Mutational analysis of an antibody Fv designed against a CutA homolog

The target was a CutA homolog from Pancrustacea.

Target sequence: MSNGQDTRAVFVTAPSTEVAQTLAQACVNIIPGLTSVYEWEGKVQSDSESLLMIKTSDSKLSKLSEWVVQNHPYDVPEVIALPIQGGSESYINWIKETLKKAPIVKE

Starting Fv, with heavy (HC) and light (LC) chains each numbered sequentially: VH: EVQLVESGGGLVQPGGSLRLSCAASEFTVSSYFMSWVRQAPGKGLEWVSVIYKSGSSLYADSVKGRFTISRDSSKNTLYLQMNSLRAEDTAVYYCARVYFRIGFAYWGQGTLVTVSS VL: DIQMTQPPSPLFASVGDRVTITCRASQSISDKLAWYQQKPGKAPKLLIYKASTLRSGVPSRFSGSGSETEFTLTISSLQPDDFATYYCQQNYSLLATFGQGTKVEIK

Computed backbone of the complex, before any changes:
């Protein structure tokens, strides 16, 4: 297993799969069928959403996060990142090579 | 309270140009997606354009290449530059603040654009 | 584009009637549907979002239901203030689209 300490898994929620596509970067999974449950004003709320799991490097994390926030239709988008503790060597290397080729997202 | 006030409408000849303004109060325009929506006389609502918080934009096919949405954060104002105007662009133009959990919760009162020879 | 279809206008009704307005989407839009009321010379007013959530300050006689492709706005007991045109609008896509509107007129 390769050490993935310089890579990050970034989780972003989106209102729909179509909006998630507009936020997608080079290394992303889009997971439909997310139910977001939370309490607001004393009542339990339930939203149908989609989840993005973006794989990026530590060095690109801040710029990616800022870009997502600025291009996300929510007032306060959900953007959180976790370190990738490890993974198969070929997949971790693939992430790194893909990030070298991928442009910063443009419209 | 949130307010949006459109201005700049008027009578213009086909092929002409016009710039609409939407002055916002009680919120910062660059902190939200903002849209223009129009309504031809006696017709339904038609979405025109949206500007992202980033400044990127999308347009309806009917106006793409002719209209440009923009903003000036120092004046807290949204703009719609309309070029190569056609008779079918005659409408009341509304600006609206976009919130995807809710939709278009805040609208201005509109400004009328008439494109006529 | 996601096409939104409403029944032909006008819909004739009397004060006290139960009024139902339908809206069909050309593809599944989950619960990402809003309803607006518009009176002549006025801007549209948001009534319902997320298909069934009533906006604060909207009378409880208004309700919304449906998901995916079929949606319904119901006025349980029509009041004089409710004679207006009603629009549905999808916000599943950043390319928002409206139905053509359904005008509720006095019988």
């Amino acid at each position: 297993m390769s050490n993935g300490q310089d890579t990050r898994a970034v989780f972003v929620t989106a209102p729909s799969t179509e909006v998630a596509q507009t936020l997608a970067q080079a290394c992303v999974n889009i997971i439909p069928g997310l139910t977001s449950v939370y309490e607001w004003e004393g009542k339990v709320q339930s939203d149908s959403e989609s989840l993005l799991m973006i794989k990026t490097s530590d060095s690109k994390l801040s710029k990616l996060s800022e870009w997502v926030v600025q291009n996300h239709p929510y007032d306060v988008p959900e953007v959180i990142a976790l370190p990738i503790q490890g993974g198969s060597e070929s997949y971790i290397n693939w992430i790194k090579e893909t990030l070298k080729k991928a442009p910063i997202v443009k419209e | 309270e949130v307010q949006l006030v459109e201005s700049g409408g008027g009578l213009v000849q086909p092929g002409g140009s016009l710039r609409l303004s939407c002055a916002a109060s009680e919120f910062t325009v660059s902190s939200y997606f903002m849209s223009w929506v129009r309504q031809a006389p006696g017709k339904g609502l038609e979405w025109v354009s949206v500007i992202y918080k980033s400044g990127s934009s999308l347009y309806a096919d009917s106006v793409k290449g002719r209209f440009t949405i923009s903003r000036d954060s120092s004046k807290n104002t949204l703009y719609l530059q309309m070029n190569s105007l056609r008779a079918e662009d005659t409408a009341v133009y509304y600006c609206a603040r976009v919130y995807f959990r809710i939709g278009f919760a805040y609208w201005g009162q509109g400004t009328l654009v008439t494109v006529s020879s | 584009d996601i096409q939104m279809t409403q029944p032909p206008s006008p819909l004739f009704a009397s004060v006290g009637d139960r009024v139902t307005i339908t809206c069909r989407a050309s593809q599944s839009i989950s619960d990402k549907l809003a309803w607006y009321q518009q009176k002549p010379g006025k801007a549209p007013k948001l009534l319902i979002y997320k298909a069934s959530t009533l906006r604060s300050g909207v009378p409880s006689r208004f309700s919304g239901s449906g998901s995916e492709t079929e949606f319904t706005l119901t006025i349980s007991s029509l009041q004089p203030d409710d004679f207006a045109t009603y629009y549905c609008q999808q916000n599943y896509s950043l390319l928002a689209t409206f139905g053509q509107g359904t005008k509720v007129e006095i019988k």

All structures and effects on binding were predicted computationally, and none was measured.

The first variant was HC R101Q + LC Y92I + LC L94W. Originally, HC Arg101 formed salt bridges with target Asp47 and Glu49 and lay against Tyr74 (residues without a chain label are the target's). LC Tyr92 contacted Ser16 and Glu18, and LC Leu94 met Val19, Thr22 and Pro73. The mutant complex was predicted to be far looser than the starting one. No reliable binding geometry emerged, so lost charge pairing and crowding by tryptophan remained only possible explanations.

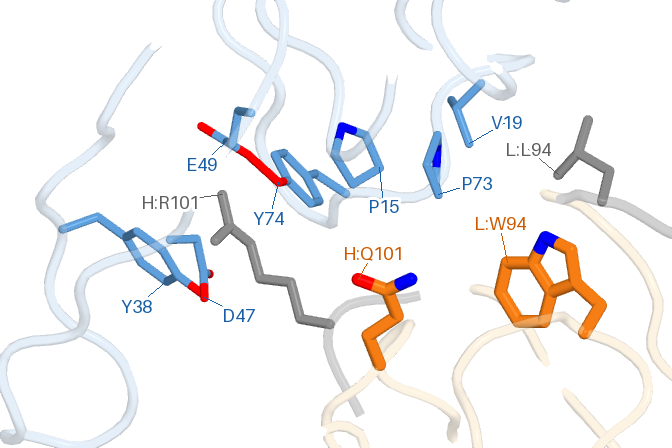
HC R101Q and LC L94W near target Val19, Asp47, Glu49 and Pro73, with old side chains gray, new ones orange and target residues blue. Only one of the repeated predictions is pictured each time, with dashes for its possible hydrogen bonds; some don't hold up in repeat predictions, and the text doesn't count them.

HC F33Y + LC S93Y + LC L94F altered the HC ring resting on Asn71, His72 and Pro73, the LC serine hydrogen-bonded to Glu18, and the same LC leucine. It was expected to weaken binding greatly relative to the start. The Fv could not be placed with confidence, perhaps because the larger side chains did not fit.

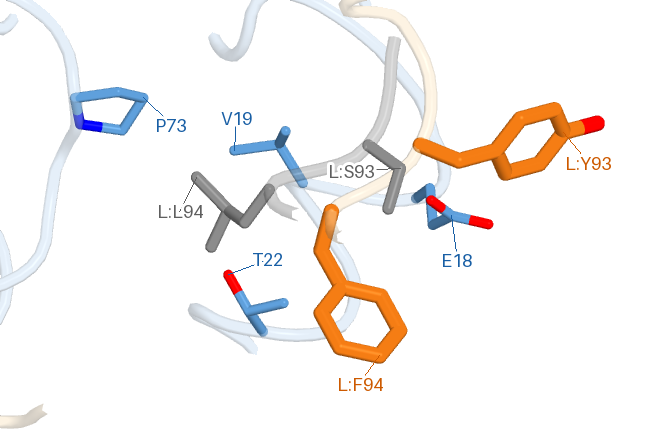
LC L94F and LC S93Y, superimposed on the earlier design's pose, with target Glu18, Val19, Thr22 and Pro73.

In HC F100Y + LC K32M + LC L94P, the replaced HC phenylalanine had touched Pro73, the LC lysine Pro15 and the Ser48 backbone, and the LC leucine the patch around Val19. According to the model, binding decreased sharply, and the starting design was retained. The complex was too uncertain to reveal a cause. Every variant so far had replaced LC Leu94, but never alone.

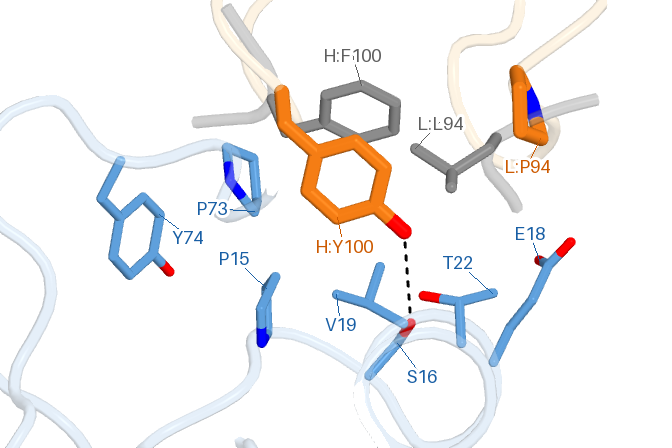
HC F100Y and LC L94P near target Pro15, Val19, Thr22 and Pro73.

HC Y99D replaced a tyrosine lying against Asp75. Predicted affinity moved far upward, making this the best design so far. HC Asp99 contacted Tyr74 and hydrogen-bonded to the Asp75 backbone, while HC Phe100 gained a main-chain hydrogen bond with Pro73. The shorter side chain probably let CDR-H3 settle against this target loop, outweighing both repulsion from Asp75 and the loss of the bridge between HC Arg101 and Glu49.

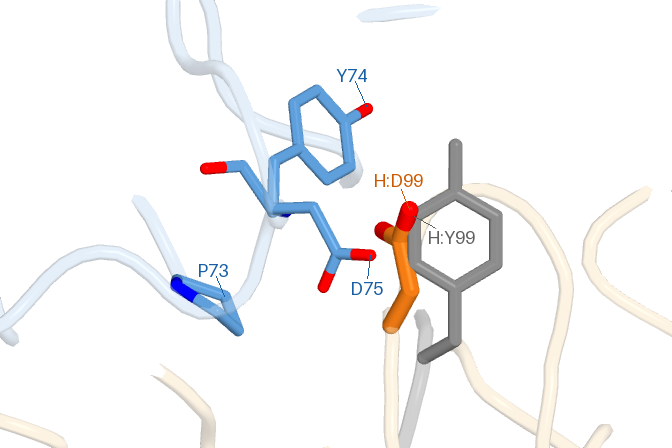
HC Y99D with target Pro73, Tyr74 and Asp75.

HC Y52K + HC G103P changed a CDR-H2 tyrosine touching Asn71 and a CDR-H3 glycine without persistent target contact. With these mutations, the Fv was predicted to bind more tightly, and both were kept. HC Lys52 still touched Asn71 and formed a salt bridge with Glu107. HC Phe100 also reached Pro15 and Val19, and LC Lys32 bonded to the Pro15 backbone. The new charge pair, a proline-stiffened loop, or both may have helped.

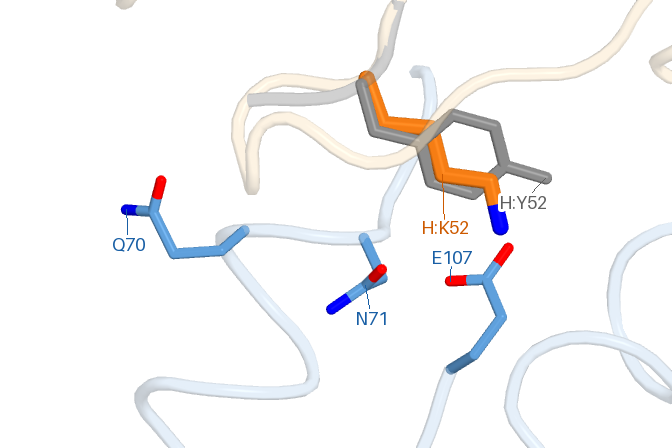
HC Y52K with target Gln70, Asn71 and Glu107.

HC F33I removed the CDR-H1 ring covering Asn71, His72 and Pro73. The modelled complex was far looser than with the best design so far. It had no dependable arrangement, suggesting that a branched aliphatic group could not stand in for the flat ring.

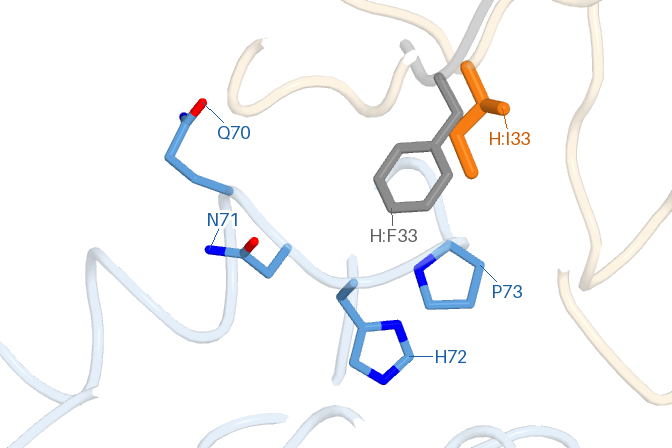
HC F33I beside target Asn71, His72 and Pro73.

HC R101G removed a side chain that now lay on Tyr74 and hydrogen-bonded to the Val76 backbone. The expected result was much weaker binding. Glycine only grazed Tyr74, consistent with a need for arginine's reach and polar tip, although added loop flexibility may also have hurt.

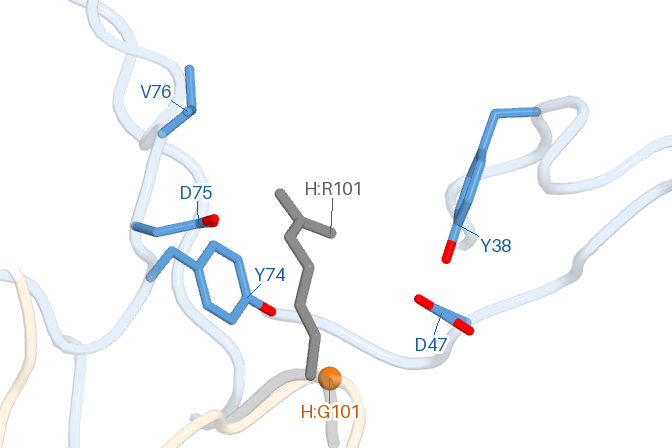
HC R101G near target Asp47, Tyr74 and Val76.

HC Y32R + LC N91Y + LC L95R replaced a CDR-H1 tyrosine against Asp75 and two CDR-L3 residues lacking stable target contacts. The model indicated increased binding, and all three were carried forward. HC Arg32 formed a salt bridge with Asp75, while HC Arg101 lost its bond to Val76. Charge complementarity was a plausible cause, but the LC mutations, still without stable contacts, could have acted indirectly.

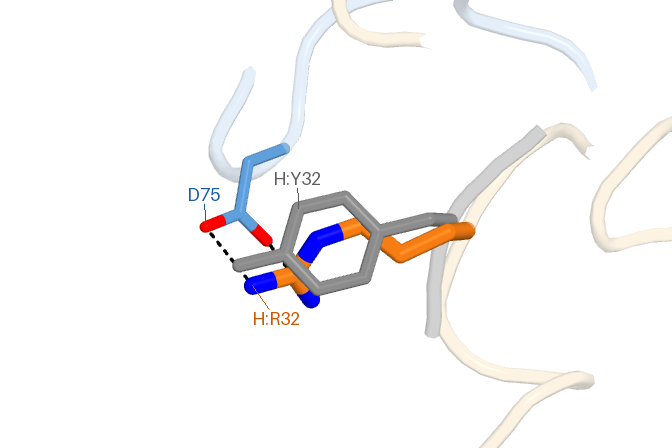
HC Y32R with target Asp75.

HC F33N + LC D31Q exchanged the ring over Asn71, His72 and Pro73 and a CDR-L1 aspartate that brushed Ser48. Computed affinity fell steeply. No trustworthy pose was obtained. Loss of the ring was the likelier cause, given the result for HC F33I.

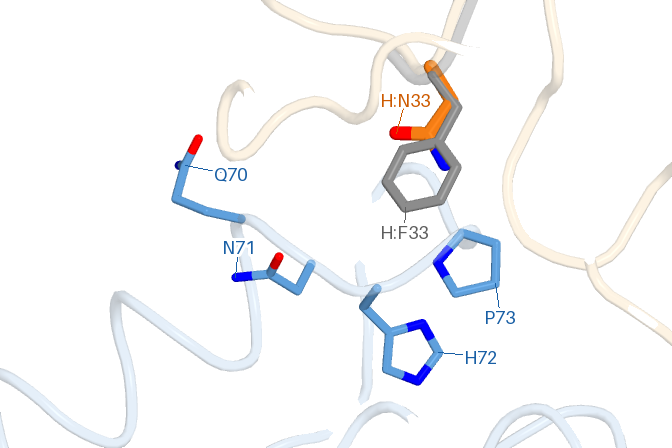
HC F33N, superimposed on the earlier design's pose, with target Asn71, His72 and Pro73.

HC D99S + LC K32R changed the residues hydrogen-bonded to the backbones of Asp75 and Ser48, respectively. This variant was predicted to bind far more loosely. LC Arg32 bonded to the Pro15 and Ser48 backbones, and HC Arg101 paired with Asp47, but HC Ser99 scarcely reached Asp75 and HC Phe100 lost its bond with Pro73. Weakened backbone pairing by CDR-H3 probably dominated.

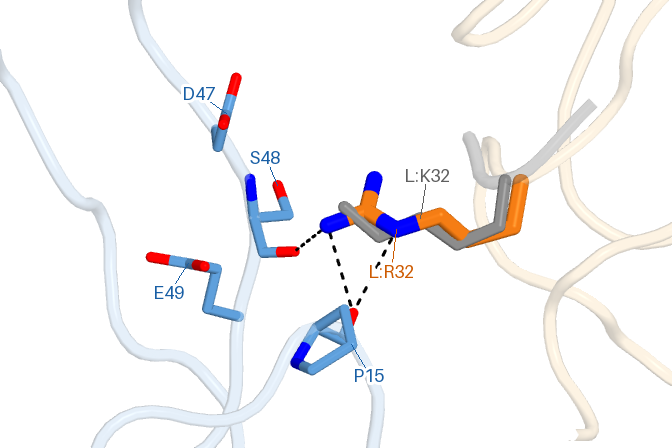
LC K32R near target Pro15, Asp47, Ser48 and Glu49.

HC R32G + HC S56D replaced the arginine paired with Asp75 and a serine at the fringe of Asn71. The predicted complex was about as tight as with the best design so far, which was retained. Neither new residue made much contact, but HC Arg97 formed a salt bridge with Asp75, HC Lys53 bonded to that residue's backbone, and HC Arg101 paired with Glu49. These gains may have offset the lost bridge.

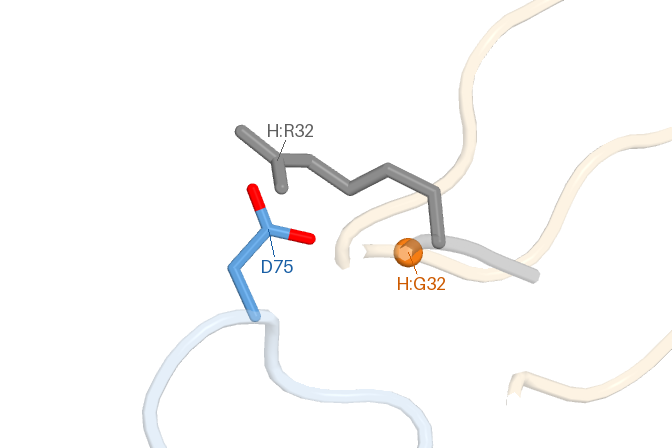
HC R32G with target Asp75.

HC K52S + HC R101M + HC I102L altered a lysine now contacting only Asn71, an arginine lying on Tyr74 and paired with Glu78, and an isoleucine skimming Trp40. Binding was expected to weaken markedly. HC Met101 still touched Tyr74 but could not form the salt bridge, and the other two positions retained little or no contact. Removing positive charge near an acidic surface probably cost more than a new hydrogen bond from HC Ser56 to Asn71 returned.

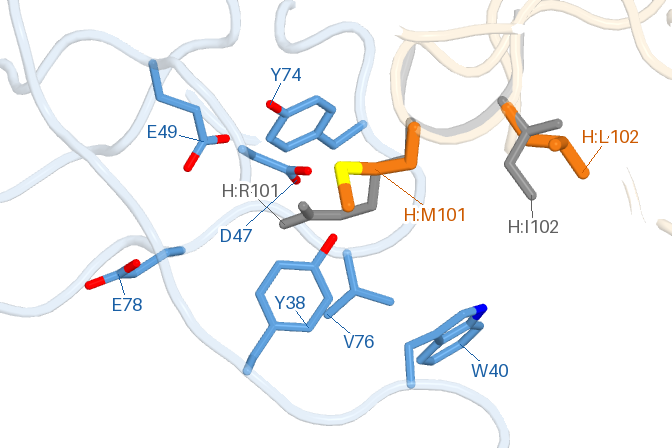
HC R101M and HC I102L near target Trp40, Tyr74 and Glu78.

LC K32Q + LC Y49F + LC Y92M changed the lysine at Pro15 and Ser48, a framework tyrosine marginally touching Trp40, and the tyrosine on Ser16 and Glu18. In the model, binding decreased greatly. LC Gln32 lacked the Ser48 bond, and LC Met92 held Ser16 but not Glu18. LC Ser93 also lost its Glu18 hydrogen bond and LC Leu94 its Val19 contact, suggesting a general loosening of the light chain's hold.

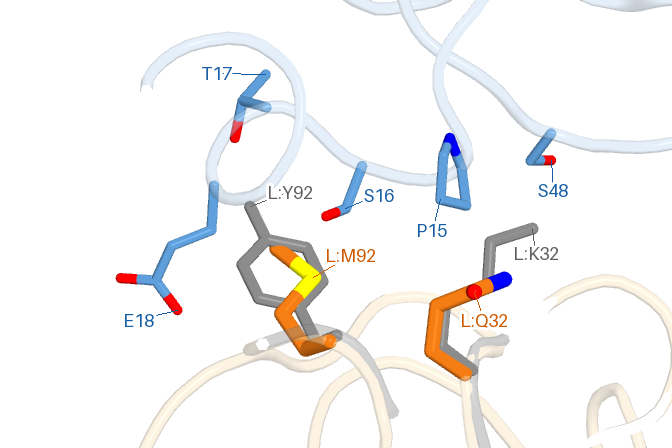
LC Y92M and LC K32Q near target Pro15, Ser16, Glu18 and Ser48.

HC F33Y, now alone, added a hydroxyl to the ring on Asn71, His72 and Pro73. Predicted affinity moved downward. Tyrosine preserved those contacts and bonded to the Asn71 backbone, and HC Arg101 gained a bridge with Asp47, so the contacts did not explain the decline.

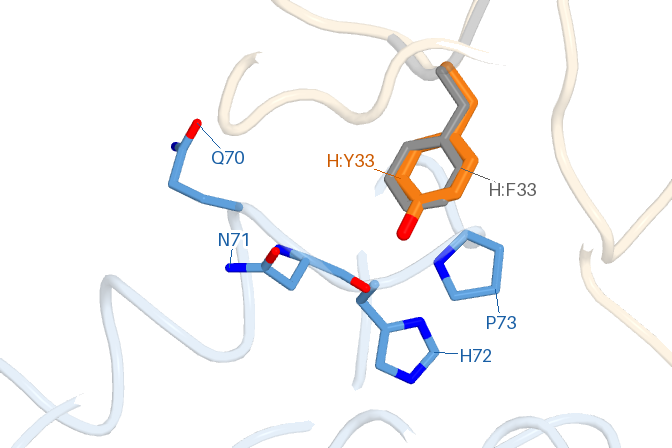
HC F33Y beside target Asn71, His72 and Pro73.

HC S56N + HC F100Y + LC S93K altered the serine bordering Asn71, the phenylalanine among Pro15, Val19, Pro73 and Tyr74, and the serine bonded to Glu18. The resulting Fv was predicted to bind more loosely. The HC contacts were unchanged, whereas LC Lys93 touched Glu18 without a hydrogen bond or salt bridge. That lost bond, or a hydroxyl in a largely nonpolar site, may have been responsible.

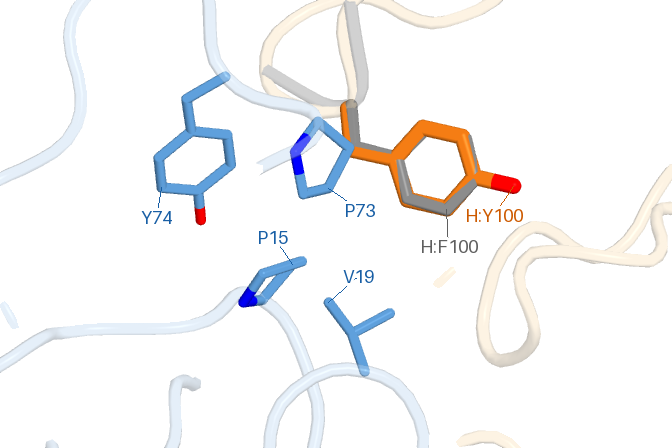
HC F100Y with target Pro15, Val19, Pro73 and Tyr74.

The best design overall carried HC Y32R + Y52K + Y99D + G103P and LC N91Y + L95R. It had a confidently modelled interface and was predicted to bind far more tightly than the start.

Final sequence: VH: EVQLVESGGGLVQPGGSLRLSCAASEFTVSSRFMSWVRQAPGKGLEWVSVIKKSGSSLYADSVKGRFTISRDSSKNTLYLQMNSLRAEDTAVYYCARVDFRIPFAYWGQGTLVTVSS VL: DIQMTQPPSPLFASVGDRVTITCRASQSISDKLAWYQQKPGKAPKLLIYKASTLRSGVPSRFSGSGSETEFTLTISSLQPDDFATYYCQQYYSLRATFGQGTKVEIK

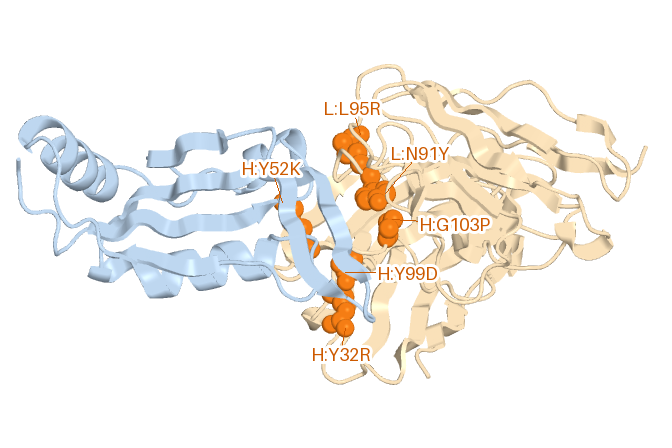
The final complex, with the target pale blue, the binder pale orange and side chains differing from the start shown as orange spheres.

The predictions favored a binder that gripped the target backbone from Val69 to Asp75, using HC Lys53 and HC Ser54 (neither varied), aspartate at HC 99 and the main chain of HC Phe100. They favored phenylalanine at HC 33 and, less certainly, HC 100, both against Pro73, and a long, positive arginine at HC 101 by Tyr74 and the nearby acidic residues. HC Arg32 and HC Lys52 accompanied gains, although the former appeared replaceable. On the light chain, the preferred design kept LC Lys32 at Ser48, LC Lys50 at Asp47, aromatic LC Tyr92 and small, polar LC Ser93 at Glu18, and aliphatic LC Leu94 at Val19, none of them tested singly. The predictions argued against replacing or hydroxylating HC Phe33, removing HC Arg101, giving up HC Asp99, or changing several light-chain contact residues at once.